# A helical minibinder against a Bacillota polyketide cyclase

The surface that this minibinder covers on its target, a polyketide cyclase from Bacillota, has two parts. One is a loop that offers exposed backbone alongside phenylalanine and methionine side chains. The other is a hydrophobic patch, formed by a turn between strands and a neighbouring helix, with charged residues at its edge.

Target sequence: MFEYSNKISSEVSVEKVWLNYKDVDNWAKWDSSIEHIELSGTFKKGTTGILKNFGMAPLEFVLTEVLEKESFSNKSELGPFSVVFTHTIVVEKNMVTIEHGVNVDGPDKNKVQEIGNLIASSIPDAMNKLLEISK

Starting binder sequence: PTEEEREIYKILEEIQEEFTAAFKEAIANADEEEAEALEEALDDLLVIQIRMPPKVMKNPDLQRLVLEYARRRR

A model of the two together, with the target as the first chain:
Amino acid sequence: MFEYSNKISSEVSVEKVWLNYKDVDNWAKWDSSIEHIELSGTFKKGTTGILKNFGMAPLEFVLTEVLEKESFSNKSELGPFSVVFTHTIVVEKNMVTIEHGVNVDGPDKNKVQEIGNLIASSIPDAMNKLLEISK
Amino acid sequence: PTEEEREIYKILEEIQEEFTAAFKEAIANADEEEAEALEEALDDLLVIQIRMPPKVMKNPDLQRLVLEYARRRR
Repeated sequence: MFEYSNKISSEVSVEKVWLNYKDVDNWAKWDSSIEHIELSGTFKKGTTGILKNFGMAPLEFVLTEVLEKESFSNKSELGPFSVVFTHTIVVEKNMVTIEHGVNVDGPDKNKVQEIGNLIASSIPDAMNKLLEISK
Repeated sequence: PTEEEREIYKILEEIQEEFTAAFKEAIANADEEEAEALEEALDDLLVIQIRMPPKVMKNPDLQRLVLEYARRRR
């Protein structure tokens, strides 16, 4: 299994950060890899969606955890590999800390590691952009 | 992205779709041992599909090659 996460703290509104998670049309504003995204229903556990990254085939995902203003996770199957993205918010006074993570599992430890590293490489930049648009 | 960058992304996607479809067809027609080998190769193709778009976008010479390749295809 590949596991990666990154944390960044900023003086931003938790409400704005959450809005930028909950309104999936905003994902392309902070994740530059996203060409198009659709959600089949409301932003809640069990809702499915389709994520289209530039240069990639559309990929179905499911929201596996949604806790209002606290966290959400989504899972996709990428061939025989499973990919789970995690997002958490912690608020202390006027400081918001977000943590974005990715977990990859599947056959062949080396392929899992390579897929994980490729996906993880874009997480810090996306987090910076998210905080920027949430100010 | 620019219009040219969007075109490059689309070409890369089409190439990968063609290879994926060819592998899936070959797997469907293969015996069990051959199918297993082809499925492992399809997993390798998936890794390449993730790796290549950012590499191409960082290299203007590769971008030109991708555009030239697409113009020469039918």

At the start, the binder's first helix lies against the target loop around Phe54, Gly55 and Met56. Its second helix covers target Leu78, Phe81, Ile115 and Leu118 and forms salt bridges with target Lys111 and Glu114.

Every structure and every effect on binding described here is computed rather than measured. Each round applies one or more swaps to the running best, and they are carried forward only when predicted affinity rises.

## 1. P1M/Y9N/L46N

With P1M/Y9N/L46N, predicted affinity is far lower than for the starting design. Binder Pro1 and Tyr9 originally rest against target Phe54, Tyr9 also meets target Gly55, and binder Leu46 contacts target Leu78 and Phe81. The variant cannot be placed reliably on the target. Small, polar asparagines probably remove useful packing from both helices, though no single swap can be blamed.

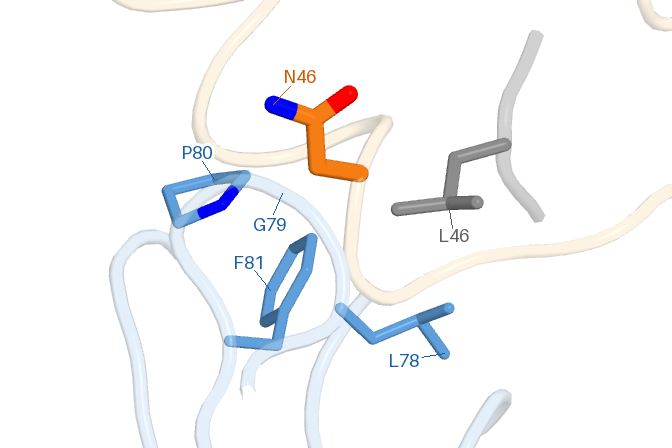
L46N is shown near target Leu78 and Phe81, with the variant laid onto the earlier design's pose, the old side chain gray, the new one orange and target residues blue. Here and below, any dashes link polar atoms that lie close in one sampled model; the discussion ignores those that don't recur across predictions.

## 2. E13R/L46V

The pair E13R/L46V leaves predicted affinity about the same. Binder Glu13 forms a salt bridge with target Lys52. Arginine brings a like charge near that lysine, but pairs with target Glu35 and hydrogen-bonds to the backbone of target Met56, while binder Gln16 and Glu17 reach target Ala57. The shorter Val46 keeps target Phe81 and loses Leu78. These gains and losses may cancel.

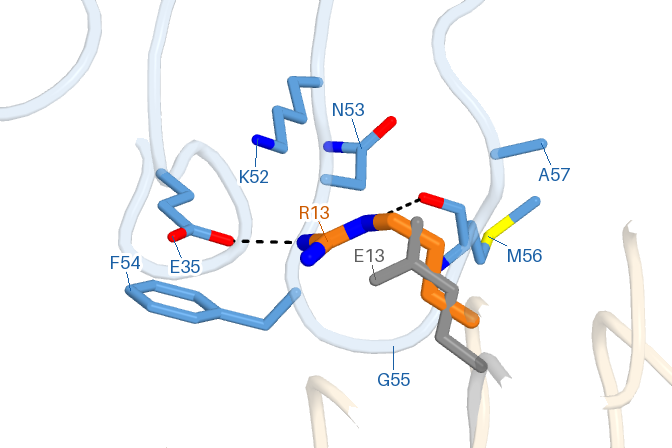
E13R is shown with target Glu35 and the stretch from Lys52 to Ala57.

## 3. E13S

Predicted affinity is higher with E13S, which becomes the running best. Serine replaces the salt bridge to target Lys52 with a hydrogen bond and also bonds to the backbone of target Gly55 and Met56. Nearby, binder Leu12 now meets Gly55, and binder Gln16 lies against Met56 and hydrogen-bonds to the backbone of target Ala57. A small side chain seems to let the helix fit the loop more closely.

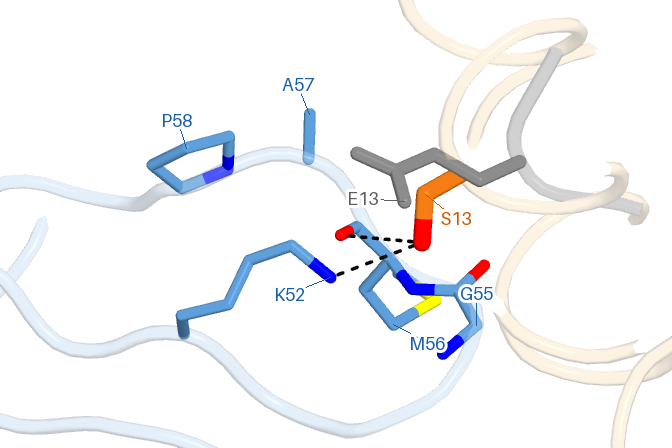
E13S appears beside target Lys52, Gly55 and Met56.

## 4. Q16N/E17T

Swapping in Q16N/E17T lowers predicted affinity. Binder Gln16 contacts target Met56 and Ala57 and bonds to the Ala57 backbone, whereas asparagine, one methylene shorter, bonds to the backbone of target Gly55. Binder Thr17 only grazes Ala57, where glutamate rested against it. Lost reach is a plausible cause at either position.

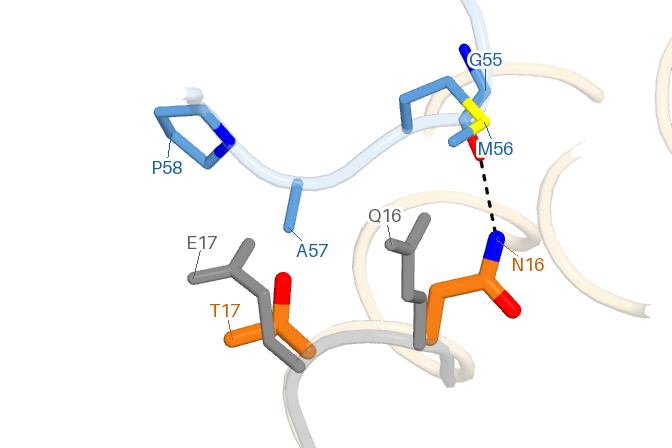
Q16N and E17T face the target loop from Gly55 to Pro58.

## 5. Y9E

The single swap Y9E makes predicted affinity much lower. Binder Tyr9 lies against target Phe54 and Gly55, and with glutamate there the model finds no dependable arrangement of the complex. An aromatic ring offers a broad face to a phenylalanine and to the bare backbone of a glycine, which a flexible, charged side chain probably cannot match.

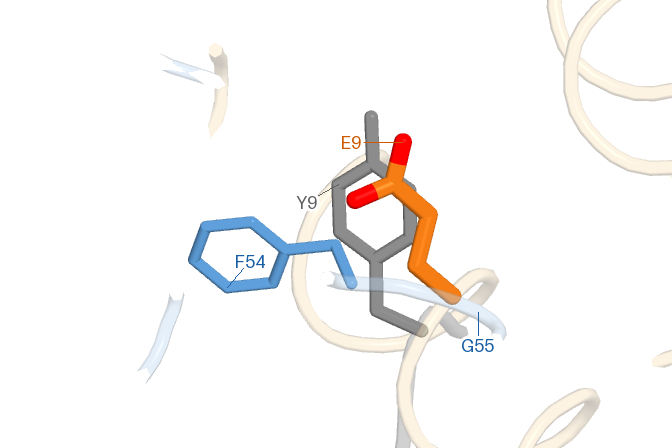
Y9E is shown next to target Phe54 and Gly55.

## 6. E17T

On its own, E17T leaves predicted affinity essentially unchanged. The contact with target Ala57 fades to a light touch, so it appears to contribute little. This points to Q16N, alone or in combination with threonine, as the source of the loss in round 4.

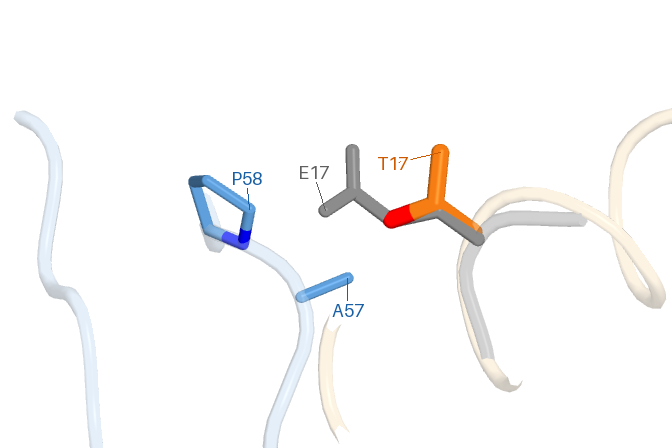
E17T sits beside target Ala57 and Pro58.

## 7. E17Q/L46Q

Predicted affinity falls steeply with E17Q/L46Q. Binder Gln17 keeps the contact with target Ala57. On the second helix, Gln46 touches target Leu78, as leucine did, and adds Gly79 and Phe81, so lost contacts do not explain the result. A likely cost is burying a polar amide against a hydrophobic patch, although that swap is not tested alone.

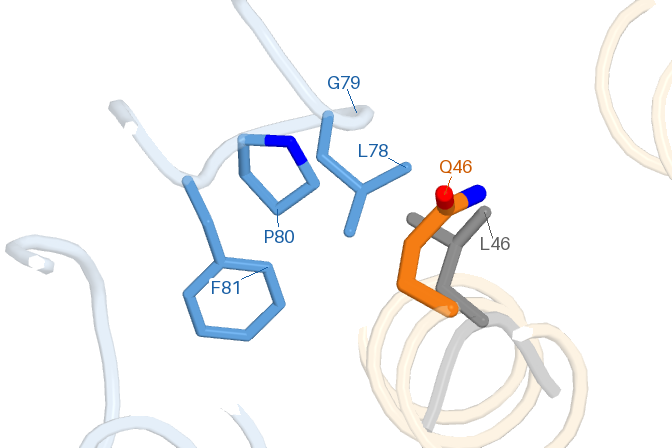
L46Q is shown against the target turn from Leu78 to Phe81.

## 8. S13Y/Q49Y/R51V

Together, S13Y/Q49Y/R51V give far lower predicted affinity. Binder Tyr13 lies along the target loop without serine's hydrogen bonds. Binder Leu12 loses target Gly55, and binder Gln16 leaves target Met56 and shifts its backbone bond from Ala57 to Gly55. Position 49 only brushes Met56 before and after. Binder Val51 touches target Glu114 and Leu118 but cannot keep arginine's salt bridge to Glu114. Crowding at the loop and the lost charge pair may both contribute.

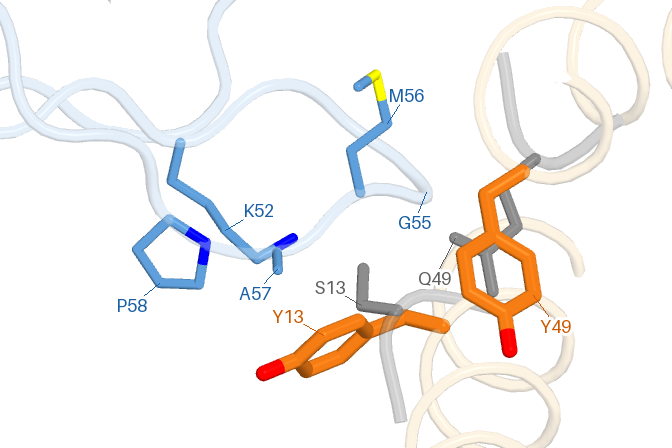
S13Y and Q49Y are drawn with target Lys52 and Gly55 through Pro58.

## 9. S13A/L46I/V47I

The swaps S13A/L46I/V47I raise predicted affinity, and all three enter the running best. Binder Ala13 gives up serine's side-chain hydrogen bonds but nestles against target Gly55 and Met56, and its backbone bonds directly to that of Gly55. Small size may therefore matter more than a hydroxyl.

On the second helix, Ile46 reaches target Phe81 as well as Leu78. Binder Ile47 presents a larger nonpolar side chain to valine's former partners, target Lys111, Glu114 and Ile115. The credit cannot be divided among the swaps.

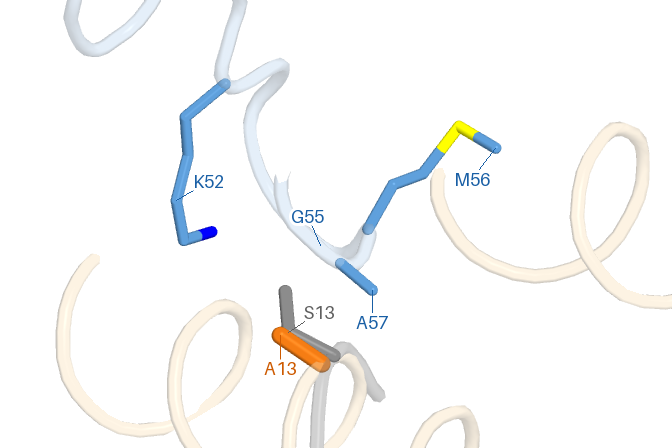
S13A is shown with target Lys52, Gly55, Met56 and Ala57.

## 10. E39R/E40D

After E39R/E40D, predicted affinity is much lower. Binder Glu39 has no persistent partner on the target, while binder Glu40 makes a backbone hydrogen bond with target Lys111 and sits near the like charge of target Asp108. The variant's placement is uncertain, and these earlier contacts do not explain so large a loss.

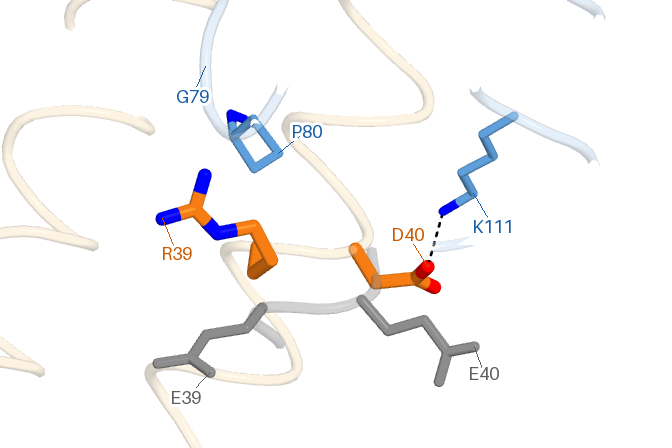
E39R and E40D appear near target Gly79, Pro80 and Lys111.

## 11. I50L

Predicted affinity holds about level with I50L. Leucine meets target Ile115 and Leu118 just as isoleucine does, suggesting that this part of the target helix accepts either branching pattern in an aliphatic side chain of this size. The running best keeps Ile50.

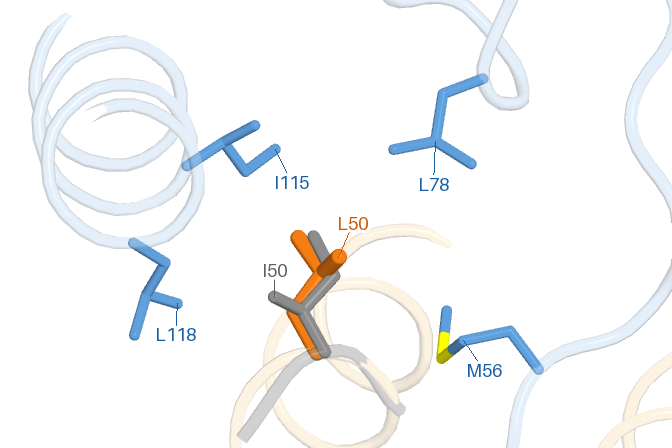
I50L is shown among target Met56, Leu78, Ile115 and Leu118.

## 12. L12N/Q16V/I50V

The combination L12N/Q16V/I50V sharply lowers predicted affinity. No trustworthy pose emerges, so any explanation rests on the old contacts. Asparagine makes the binder's contact with target Gly55 polar, Val16 cannot supply glutamine's hydrogen bond to the backbone of target Ala57, and Val50 has less reach toward target Ile115 and Leu118. Any of these could matter.

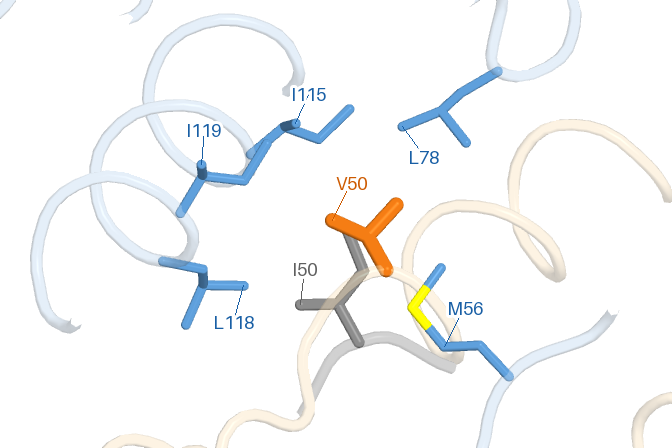
I50V is drawn with target Leu78, Ile115, Leu118 and Ile119.

## 13. L12R/E17I/Q49M

For L12R/E17I/Q49M, predicted affinity is far lower. Beforehand, binder Leu12 rests on target Gly55, Glu17 on target Ala57, and Gln49 scarcely reaches target Met56. Afterwards the complex cannot be modelled with confidence. Since position 17 tolerates threonine and position 49 makes little contact, suspicion falls on the long, charged Arg12, but it is not isolated.

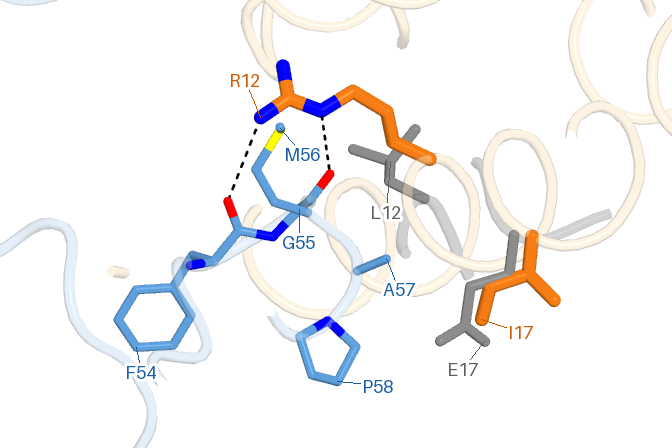
L12R and E17I are shown along the target loop from Phe54 to Pro58.

## 14. L42Y

L42Y makes no appreciable difference to predicted affinity. Binder Leu42 has no lasting target contact, and tyrosine merely skims target Gly79, so the ring appears to add little. Elsewhere, the backbone bond between binder Ala13 and target Gly55 disappears without an evident net cost. Leucine stays.

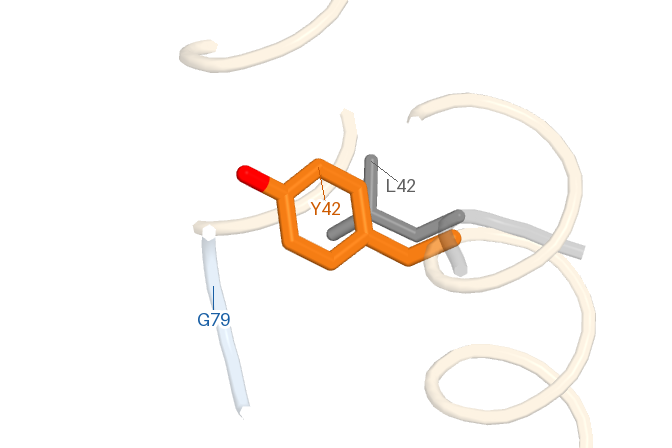
L42Y is shown near target Gly79.

## 15. D43A/Q49A

With D43A/Q49A, predicted affinity is higher, and the variant becomes the running best. Binder Asp43 holds a carboxylate against the nonpolar rings of target Pro80 and Phe81. Alanine keeps the Phe81 contact, probably without the cost of stripping water from a charge. Position 49 remains only marginally in touch with target Met56.

Binder Glu17, Leu42 and Asp44 also gain contacts with target Pro58, Pro80 and Lys111, respectively. The chemistry suggests D43A as the main contributor, though the swaps are tested only together.

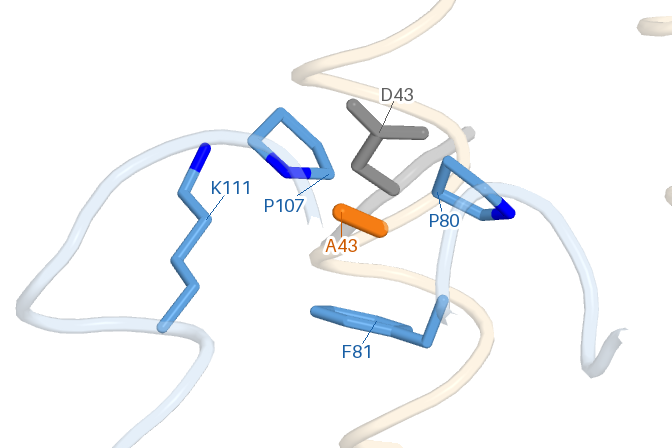
D43A appears with target Pro80, Phe81, Pro107 and Lys111.

## 16. Q16N/E39D

A large drop in predicted affinity follows Q16N/E39D. Binder Asn16 loses glutamine's bond to the backbone of target Ala57 and hardly reaches the loop, while either acid at position 39 just grazes target Pro80. Binder Asp44, Ile46 and Ile50 also lose packing against target Lys111, Phe81 and Ile115, respectively. The result fits the need for glutamine's length inferred from rounds 4 and 6, but E39D may share responsibility.

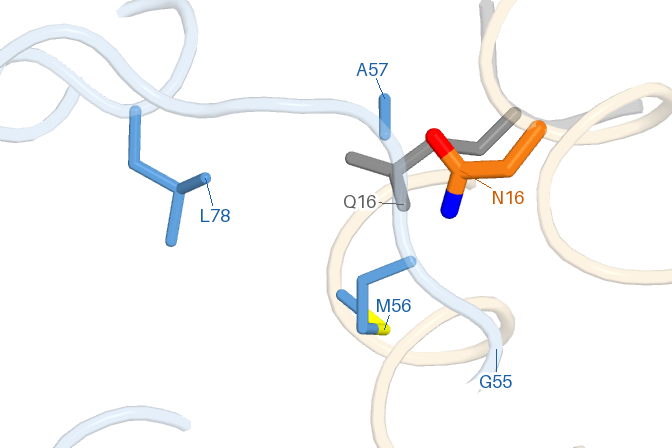
Q16N is shown with target Gly55, Met56, Ala57 and Leu78.

## 17. E40D/I50L/R51P

Predicted affinity stays about the same with E40D/I50L/R51P, so the swaps are not kept. Binder Asp40 retains the backbone bond with target Lys111 and adds a salt bridge to it, but approaches the like charge of target Asp108. Binder Leu50 reaches target Ile119 as well as Ile115 and Leu118. Binder Pro51 keeps contact with Leu118 and loses the salt bridge to target Glu114. The changes may offset one another. Tolerance of E40D here hints that E39R drives the loss in round 10, although the backgrounds differ.

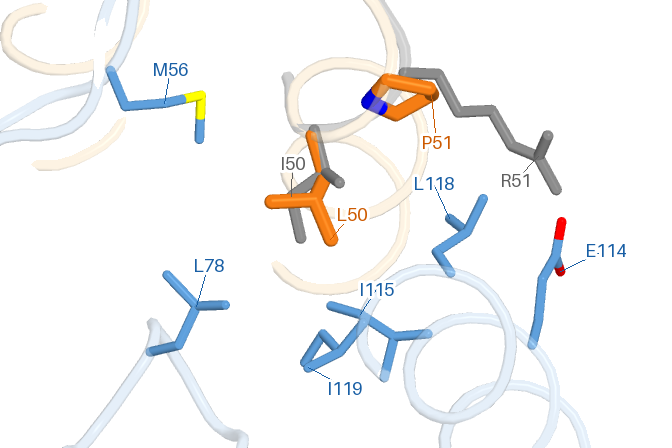
I50L and R51P are drawn with target Glu114, Ile115, Leu118 and Ile119.

## The resulting design

The overall best is the design from round 15, which differs from the start by E13A/D43A/L46I/V47I/Q49A. Its predicted affinity is far higher than the starting design's, and its interface is modelled with confidence.

Final binder sequence: PTEEEREIYKILAEIQEEFTAAFKEAIANADEEEAEALEEALADLIIIAIRMPPKVMKNPDLQRLVLEYARRRR

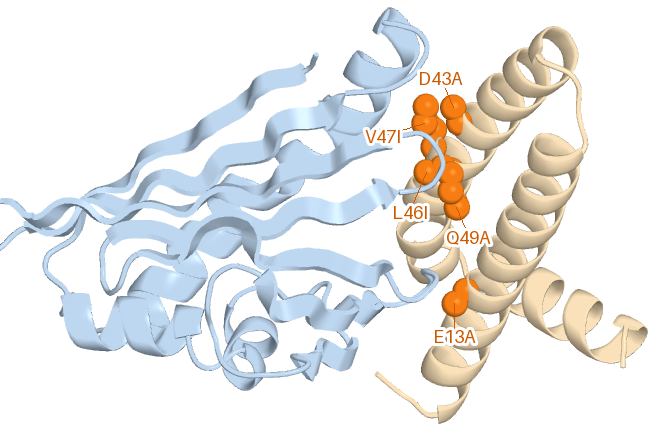
The whole final complex is shown with the target pale blue, the binder pale orange and the side chains that differ from the start as orange spheres.

## What this target wants from a binder

Along the target loop from Phe54 to Pro58, the predictions favor a close fit to the backbone. That means a small residue at binder position 13, the aromatic Tyr9 against target Phe54, and a glutamine at 16 long enough to bond to the backbone of target Ala57. Positions 9 and 13 have support from single swaps, while the case for keeping binder Leu12 rests on combined ones.

Over the hydrophobic patch, the predictions favor nonpolar side chains: alanine at binder position 43 against target Phe81, isoleucines at 46 and 47, and isoleucine or leucine at 50 against target Ile115 and Leu118. Binder Asp44 and Arg51 complement target Lys111 and Glu114 at the edge, though the Arg51 bridge can be lost when other contacts are gained. Binder positions 17, 42 and 49 allow some variation.

The predictions disfavor glutamate at binder position 9 and a shorter side chain at 16. With less certainty, because these swaps come in groups, they also argue against bulky tyrosine at 13, polar residues at 12 or 46, and replacing binder Glu39.